# Mutating a minibinder against an NlpC/P60 domain-containing protein

The surface covered by this binder consisted largely of loops bearing arginines, an isoleucine and a tryptophan, together with strand residues and a helical patch rich in aromatic side chains. It belonged to an NlpC/P60 domain-containing protein from Pseudomonadaceae.

The target sequence, possibly a single domain of the protein: MKKLLASFLLGGSLLLGVNVDAAASYRIYLQKDITPSTTQAVVDRAMSALGTPYRWGGSTLGKGFDCSGLVKYAFGDVDDLDLPRTSRELSRFDGPKVSRSKLKPGDLLFFKIRGRSVDHVAIYVGEGRFIHAPRRGAKVRIDRLSNRYWQKHFQLARRVVPAETQLAAK

The starting minibinder, 69 residues long: MTLEEFEDKIWDFLEKNGFDPEKPSKELYEALQDQEFIDDLKKYFGDDFEGAKDYMIYMVDADYFNRNQ

Predicted complex (target, then binder):
Amino acid sequence: MKKLLASFLLGGSLLLGVNVDAAASYRIYLQKDITPSTTQAVVDRAMSALGTPYRWGGSTLGKGFDCSGLVKYAFGDVDDLDLPRTSRELSRFDGPKVSRSKLKPGDLLFFKIRGRSVDHVAIYVGEGRFIHAPRRGAKVRIDRLSNRYWQKHFQLARRVVPAETQLAAK
Amino acid sequence: MTLEEFEDKIWDFLEKNGFDPEKPSKELYEALQDQEFIDDLKKYFGDDFEGAKDYMIYMVDADYFNRNQ
Repeated sequence: MKKLLASFLLGGSLLLGVNVDAAASYRIYLQKDITPSTTQAVVDRAMSALGTPYRWGGSTLGKGFDCSGLVKYAFGDVDDLDLPRTSRELSRFDGPKVSRSKLKPGDLLFFKIRGRSVDHVAIYVGEGRFIHAPRRGAKVRIDRLSNRYWQKHFQLARRVVPAETQLAAK
Repeated sequence: MTLEEFEDKIWDFLEKNGFDPEKPSKELYEALQDQEFIDDLKKYFGDDFEGAKDYMIYMVDADYFNRNQ
């Protein structure tokens, strides 16, 4: 049952501070019938980790994250998706490569910081932004693909949530 | 060398030169403009010099100049 009942209608009975703007906010609150997609849930979990310290080998809010540990955490509630633990293995995981012009939130971005192969991974969150655990001494944060350093080190992107699963999840 | 070993080497160099790797500073930015510091960086990192310089510039840019963005 949508909560459109007039339980908020009587200002005096709705506690202090009720006004016309509150009634409009109440209506918006009751009419949120959009169910988050699988990719929205991934992005939301990743965003909840903002400010968490970098920890080599970490994959939890309490202990901290390395780059691929944040990915494992963010995707942890996605059914039937068992992502490998390392950025290198993730870069070869099943799923289409995605061109930079077609990125969508939830896509994985892969970088080569130092080694001969991929050694860093991040989660695209839209509008040219990505969230990651960037390095020792830093915290989970948002950076931009327009940044010269990240442009230089970018290698590829992958979409690991299958298109069929995304459609079915709606 | 792995990314972890590279970062350890970065850490060691910064500490030896009086910088806190966890708190990139304006002083580190200024050192990166100083030829004597750059020459020390080249000597310490050898073939890895360009990668090390690039990494330190990123540290300062992301964690000092843009840390509130």

All structures and binding outcomes described here were predicted by computation, and none was measured. Each mutant was built from and compared with the baseline, meaning the best design up to that point.

## T2E and D63Y

Introducing T2E and D63Y into the binder lowered its predicted affinity, so neither was kept. The binder's loop residue Thr2 had only grazed target Arg114, whereas Asp63, in helix 4, had formed salt bridges with target Arg135 and Arg141. The mutant could not be placed reliably on the target. Losing the charge at position 63 seemed the likelier cause, although the mutations were not tested separately.

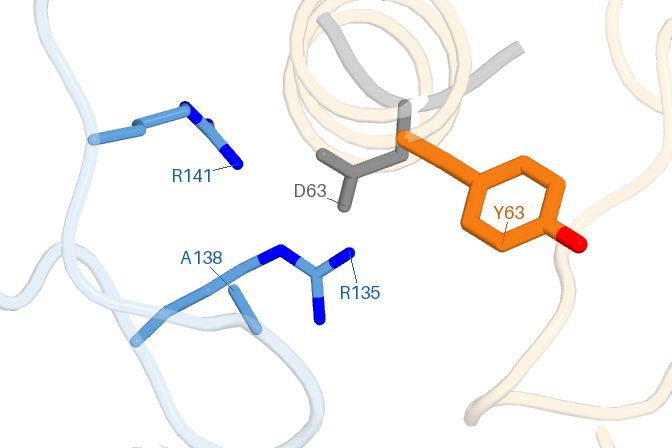
D63Y overlaid on the earlier pose, with the old side chain gray, the new one orange, and target Arg135, Ala138 and Arg141 blue. Each close-up shows one of several predicted models, with close polar atoms joined by dashes; the text goes by what most predictions agree on, which may be fewer bonds.

## W11D

Consider W11D. Relative to the baseline, predicted affinity fell. Trp11, in the binder's helix 1, had rested against target Arg136 and Gly137, and with aspartate there no dependable binding pose emerged. A broad ring apparently served this spot better than a small acid, even beside an arginine. Trp11 stayed.

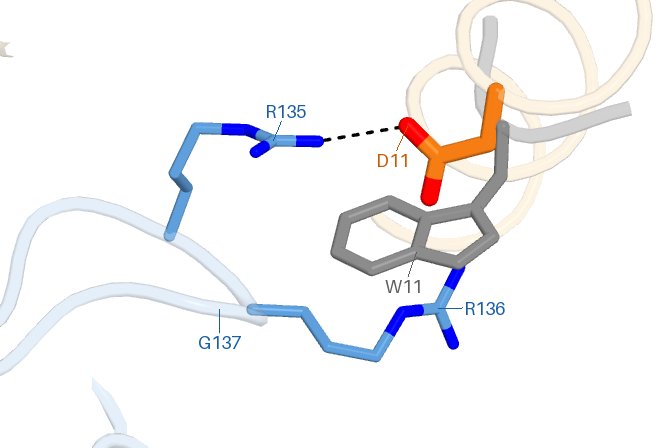
W11D beside target Arg135, Arg136 and Gly137.

## M1L

The M1L mutant's modelled grip was about as tight as before. The binder's Met1 had brushed target Arg114, while leucine packed against it and made a backbone hydrogen bond. These added contacts at the chain's end brought no clear advantage, and Met1 remained.

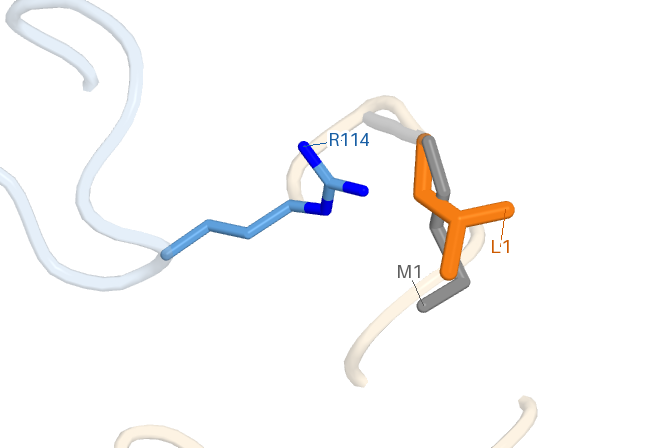
M1L beside target Arg114.

## A62E

With A62E, binding was predicted to improve greatly. Ala62, in the binder's helix 4, had scarcely reached target Arg141. Glutamate lay against that residue and formed salt bridges with both it and target Arg135, so its length and negative charge probably suited the pair.

Elsewhere, binder Glu7 gained packing against target Arg136, and binder Asp47 gained a salt bridge to target Arg116. The binder's Trp11 lost touch with target Gly137, and its Asp63 gave up the bridge to Arg141. This mutant became the baseline.

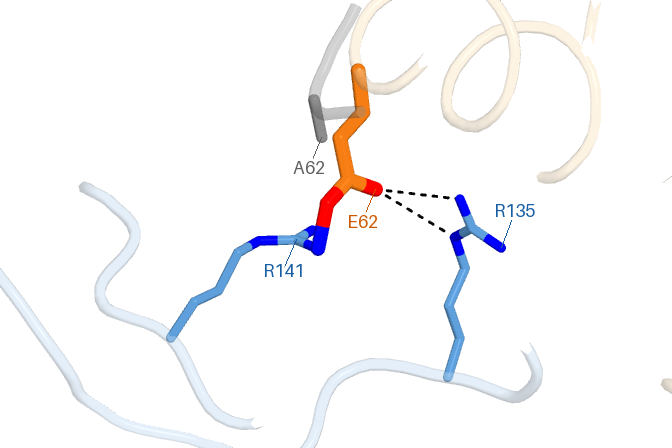
A62E with target Arg135 and Arg141.

## F6E

The F6E mutant was predicted to engage the target far less strongly than the baseline and was dropped. Phe6, in the binder's helix 1, had packed against target Arg114, but the mutant had no trustworthy pose. Arginine offers a flat face and a hydrocarbon stem as well as a charge, and the ring may have exploited these in a way glutamate could not.

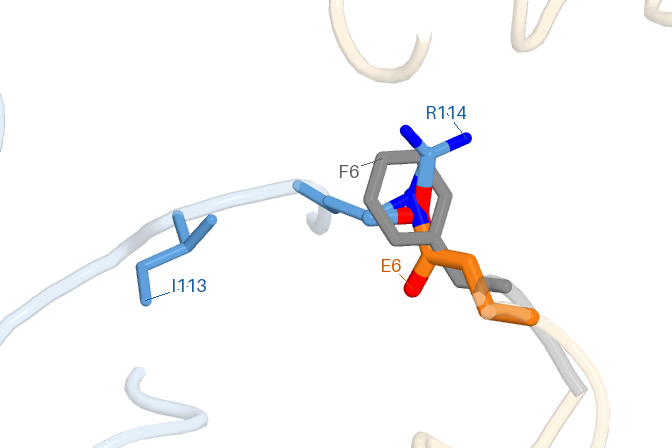
F6E near target Ile113 and Arg114.

## M1W and E7D

Introducing M1W and E7D sharply lowered predicted affinity, and both were discarded. Like their predecessors, binder Trp1 packed against target Arg114 with a backbone hydrogen bond, and binder Asp7, in helix 1, touched target Arg136 and hydrogen-bonded to its backbone. Binder Phe6 gained contact with target Ile113, while binder Tyr58 lost contact with target Arg135. These small shifts did not explain so large a decline or identify the mutation responsible.

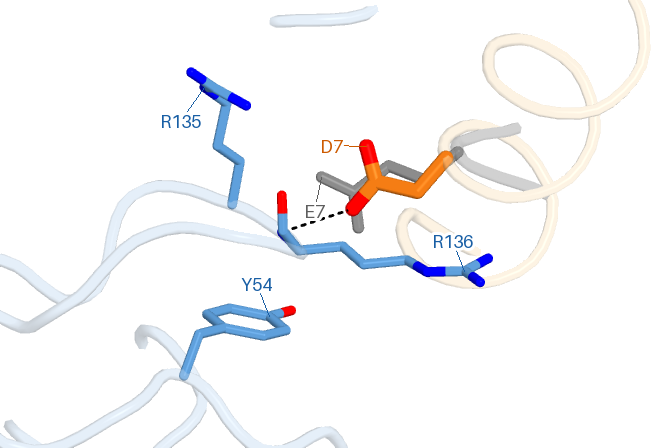
E7D with target Tyr54, Arg135 and Arg136.

## D47Y and D54E

Consider D47Y with D54E. Computed affinity dropped far below that of the baseline, which was retained. Tyrosine at binder loop position 47 lost the salt bridge to target Arg116 and found no lasting partner. In helix 4, binder Glu54 kept the salt bridge to target Lys152 and the hydrogen bond to target His153, but no longer packed against the histidine.

Binder Glu7 also let go of target Arg136, while binder Trp11 regained target Gly137. Either mutation could have contributed to the decline.

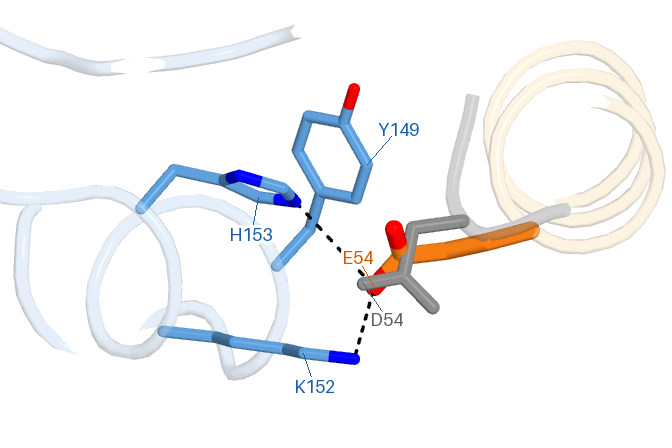
D54E with target Tyr149, Lys152 and His153.

## Y55W

The Y55W mutant's predicted grip was looser than before. Tyr55, in the binder's helix 4, had lain against target Ile113 and Arg135. Tryptophan kept both and also reached target Tyr149 and Trp150, but binder Tyr58 lost its contact with Arg135. The larger ring may have disturbed its neighbors despite touching more of the target. Tyrosine was kept.

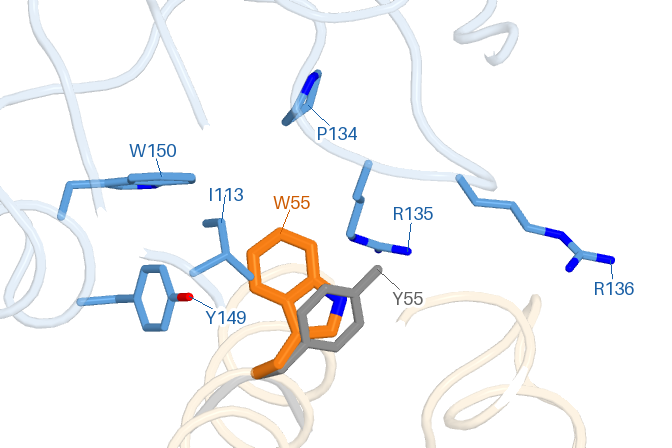
Y55W among target Ile113, Arg135, Tyr149 and Trp150.

## Y58K

With Y58K, binding was expected to be severely compromised, and the baseline stood. The binder's Tyr58, in helix 4, had packed against target Arg135, Tyr149 and Trp150 while hydrogen-bonding to target Arg141 and Asp143. The mutant's placement was uncertain. Lysine probably failed to replace this combination of ring and hydroxyl, and it also brought positive charge to an arginine-rich site.

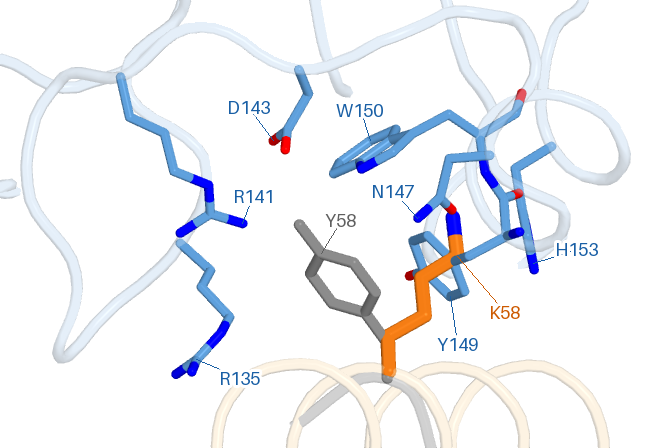
Y58K overlaid on the earlier pose, near target Arg135, Arg141, Asp143, Tyr149 and Trp150.

## F6D

The F6D mutant engaged the target far less strongly in the prediction and was set aside. As with glutamate, replacing the binder ring that had rested on target Arg114 left no reliable pose. The similar results for two acids of different lengths suggested that the trouble lay in exchanging a nonpolar ring for a charge.

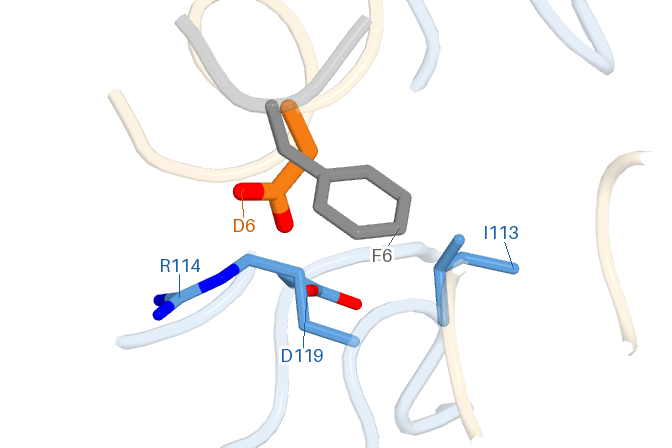
F6D overlaid on the earlier pose, near target Ile113, Arg114 and Asp119.

## L3M and D63E

Introducing L3M and D63E raised predicted affinity, and both entered the baseline. In the binder's helix 1, Leu3 had touched target Trp56, Ile113 and Asp119. Methionine kept the latter two and exchanged Trp56 for target Arg114. Binder Glu63 preserved the salt bridge to target Arg135, while binder Tyr58 lost its packing there.

Both mutations conserved side-chain character while adding reach and flexibility, which may have eased the fit. Neither could be credited alone.

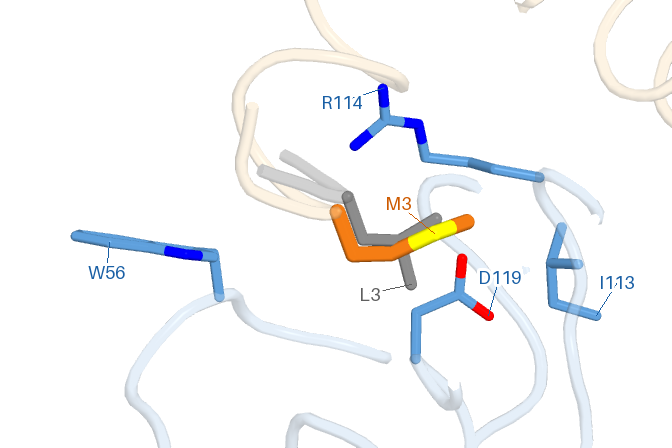
L3M among target Trp56, Ile113, Arg114 and Asp119.

## E4L

Consider E4L. Predicted affinity was neither clearly raised nor lowered, and the mutation was not adopted. Glu4, in the binder's helix 1, had both packed against and hydrogen-bonded to target Trp56. Leucine kept only the packing, while binder Asp54 gained packing against target Lys152. The hydrogen bond therefore appeared dispensable.

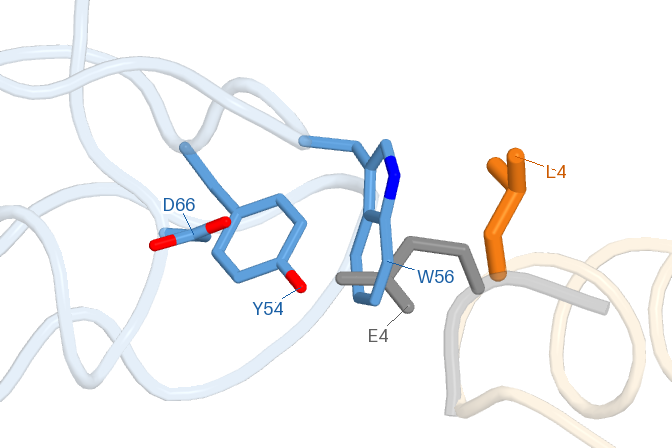
E4L near target Tyr54, Trp56 and Asp66.

## E7Y

The E7Y mutant's modelled grip was much looser than before, so Glu7 stayed. That binder glutamate had packed against target Arg136 and hydrogen-bonded to its backbone. Tyrosine touched both target Arg135 and Arg136 but lacked the bond, and binder Glu4 lost its own bond to target Trp56. Extra packing apparently could not replace the acid's interactions with this loop.

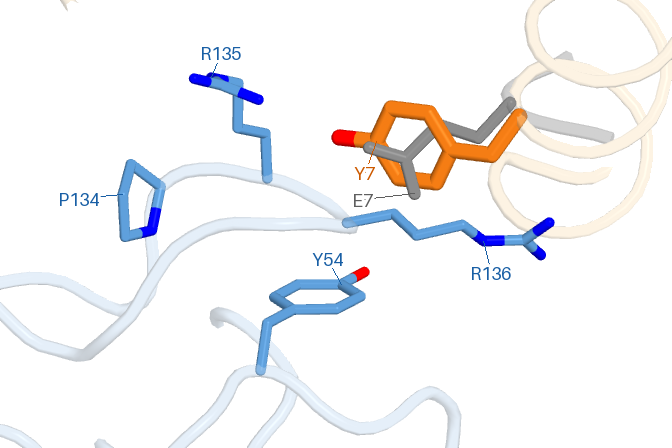
E7Y near target Tyr54, Pro134, Arg135 and Arg136.

## E7K and E62L

With E7K and E62L together, binding was predicted to suffer greatly, and neither was retained. Binder Glu7 had held the backbone of target Arg136. Binder Glu62 had bridged target Arg135 and Arg141, despite lying close to the target's negatively charged Asp143. No convincing complex was obtained for the mutant. Removing both acids and adding a lysine probably spoiled the charge match, though each mutation's share was unknown.

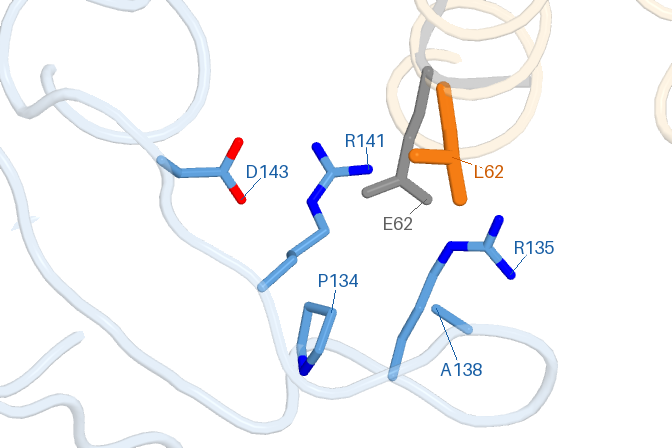
E62L overlaid on the earlier pose, near target Arg135, Arg141 and Asp143.

## E22T

The E22T mutant was predicted to engage the target about as strongly as the baseline, which remained in place. Glu22, in a binder loop, had only skimmed target Gly137, and threonine made no persistent contact. This position seemed too peripheral to matter much.

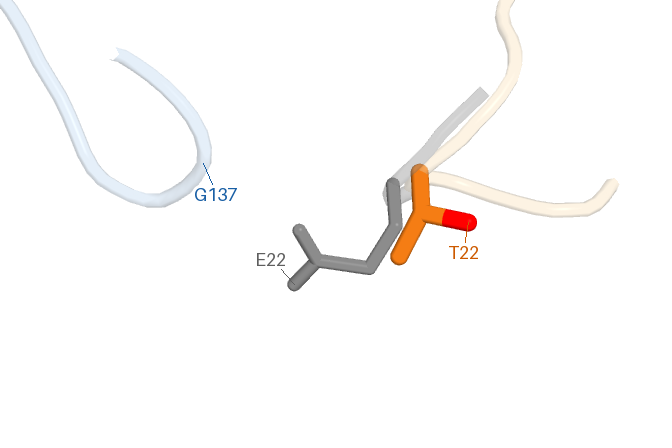
E22T near target Gly137.

## D48I

Introducing D48I lowered computed affinity. The binder's loop residue Asp48 had formed a salt bridge with target Arg114, whereas isoleucine found no stable contact. Binder Thr2 gained a backbone hydrogen bond to that arginine, and binder Met1 stopped packing against it. The missing charge pair was the plausible cause, and Asp48 was kept.

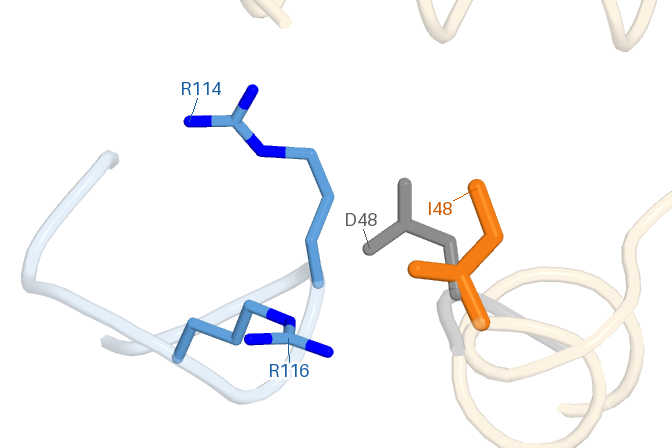
D48I near target Arg114 and Arg116.

## W11Y and E62A

Consider W11Y with E62A. Predicted affinity fell relative to the baseline, and both were dropped. Binder Tyr11 still packed against target Arg136 and added a hydrogen bond to its backbone, but lost target Gly137. Alanine at binder position 62 gave up the salt bridges to target Arg135 and Arg141, although binder Glu63 picked up Arg141. The earlier A62E result pointed to the reversion as a cause, leaving the effect of W11Y unresolved.

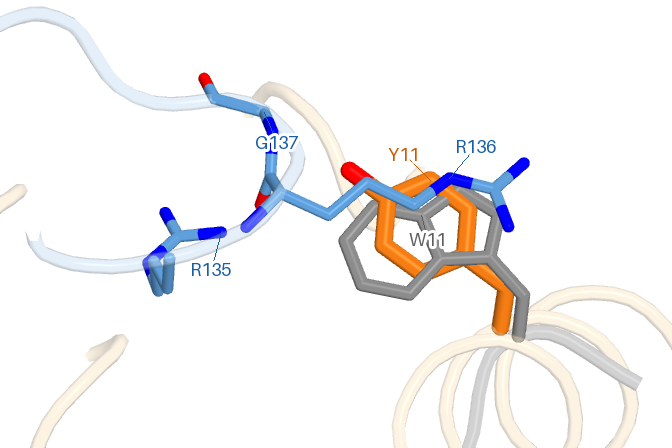
W11Y beside target Arg135, Arg136 and Gly137.

## D54E

The D54E mutant's computed grip was looser than before, so aspartate remained. Binder Glu54 kept the salt bridge to target Lys152 and packed against it, but lost the hydrogen bond to target His153 and the packing against target Tyr149. The details differed from those seen alongside D47Y, yet both mutants gave up some contact with His153, suggesting that the shorter acid fitted this helical patch better.

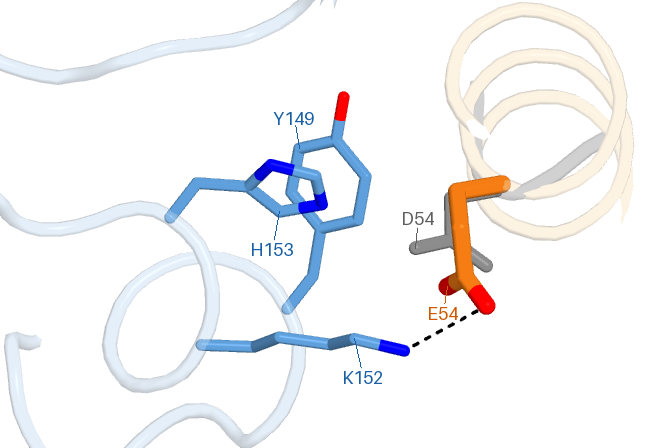
D54E beside target Tyr149, Lys152 and His153.

## E4K

With E4K, binding was predicted to improve, and the mutation was carried forward. Binder Lys4 packed against target Trp56 without glutamate's hydrogen bond. Leucine had done the same with no benefit, so the contacts did not explain the gain. Positive charge may have suited the tryptophan ring or the nearby target Asp66, although no salt bridge was seen.

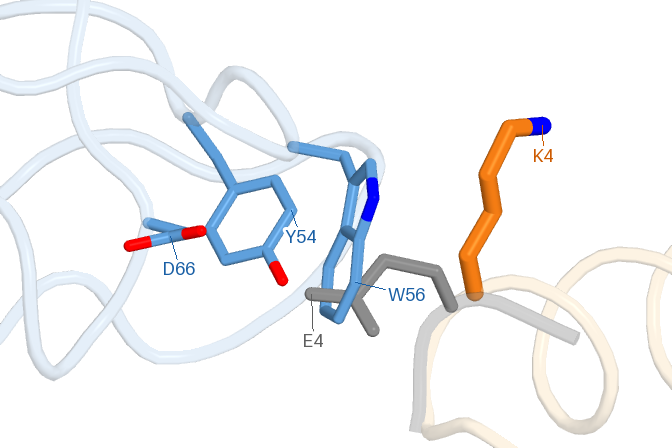
E4K near target Tyr54, Trp56 and Asp66.

## The design with L3M, E4K, A62E and D63E

The best design combined L3M, E4K, A62E and D63E. Its interface was modelled with confidence, and its predicted binding was far better than that of the starting design.

Its sequence was: MTMKEFEDKIWDFLEKNGFDPEKPSKELYEALQDQEFIDDLKKYFGDDFEGAKDYMIYMVDEEYFNRNQ

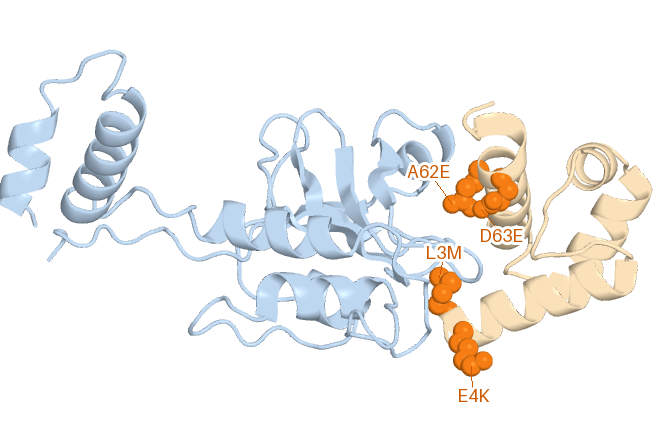
The whole final complex, with the target pale blue, the binder pale orange, and the side chains changed by L3M, E4K, A62E and D63E as orange spheres.

## What the predictions favored

Binder helices 1 and 4 carried most of the interface, and the predictions favored acids placed within reach of the target's basic residues. The clearest case was binder Glu62 against target Arg135 and Arg141, supported by an acid at position 63. The binder's Asp48 suited target Arg114, its short Asp54 suited target Lys152 and His153, and its Glu7 suited the backbone of target Arg136.

The predictions also favored aromatic rings on this charged surface: binder Phe6 against target Arg114, Trp11 against target Arg136, Tyr55 against target Arg135, and Tyr58 against target Tyr149 and Trp150, with hydrogen bonds to target Arg141 and Asp143. Near target Trp56, lysine was preferred at binder position 4, while methionine at position 3 was supported only together with D63E.

The changes to avoid were replacing those rings with charged side chains, removing well-paired acids, and enlarging binder residues 54 or 55. Additional contacts alone were a poor guide to predicted affinity.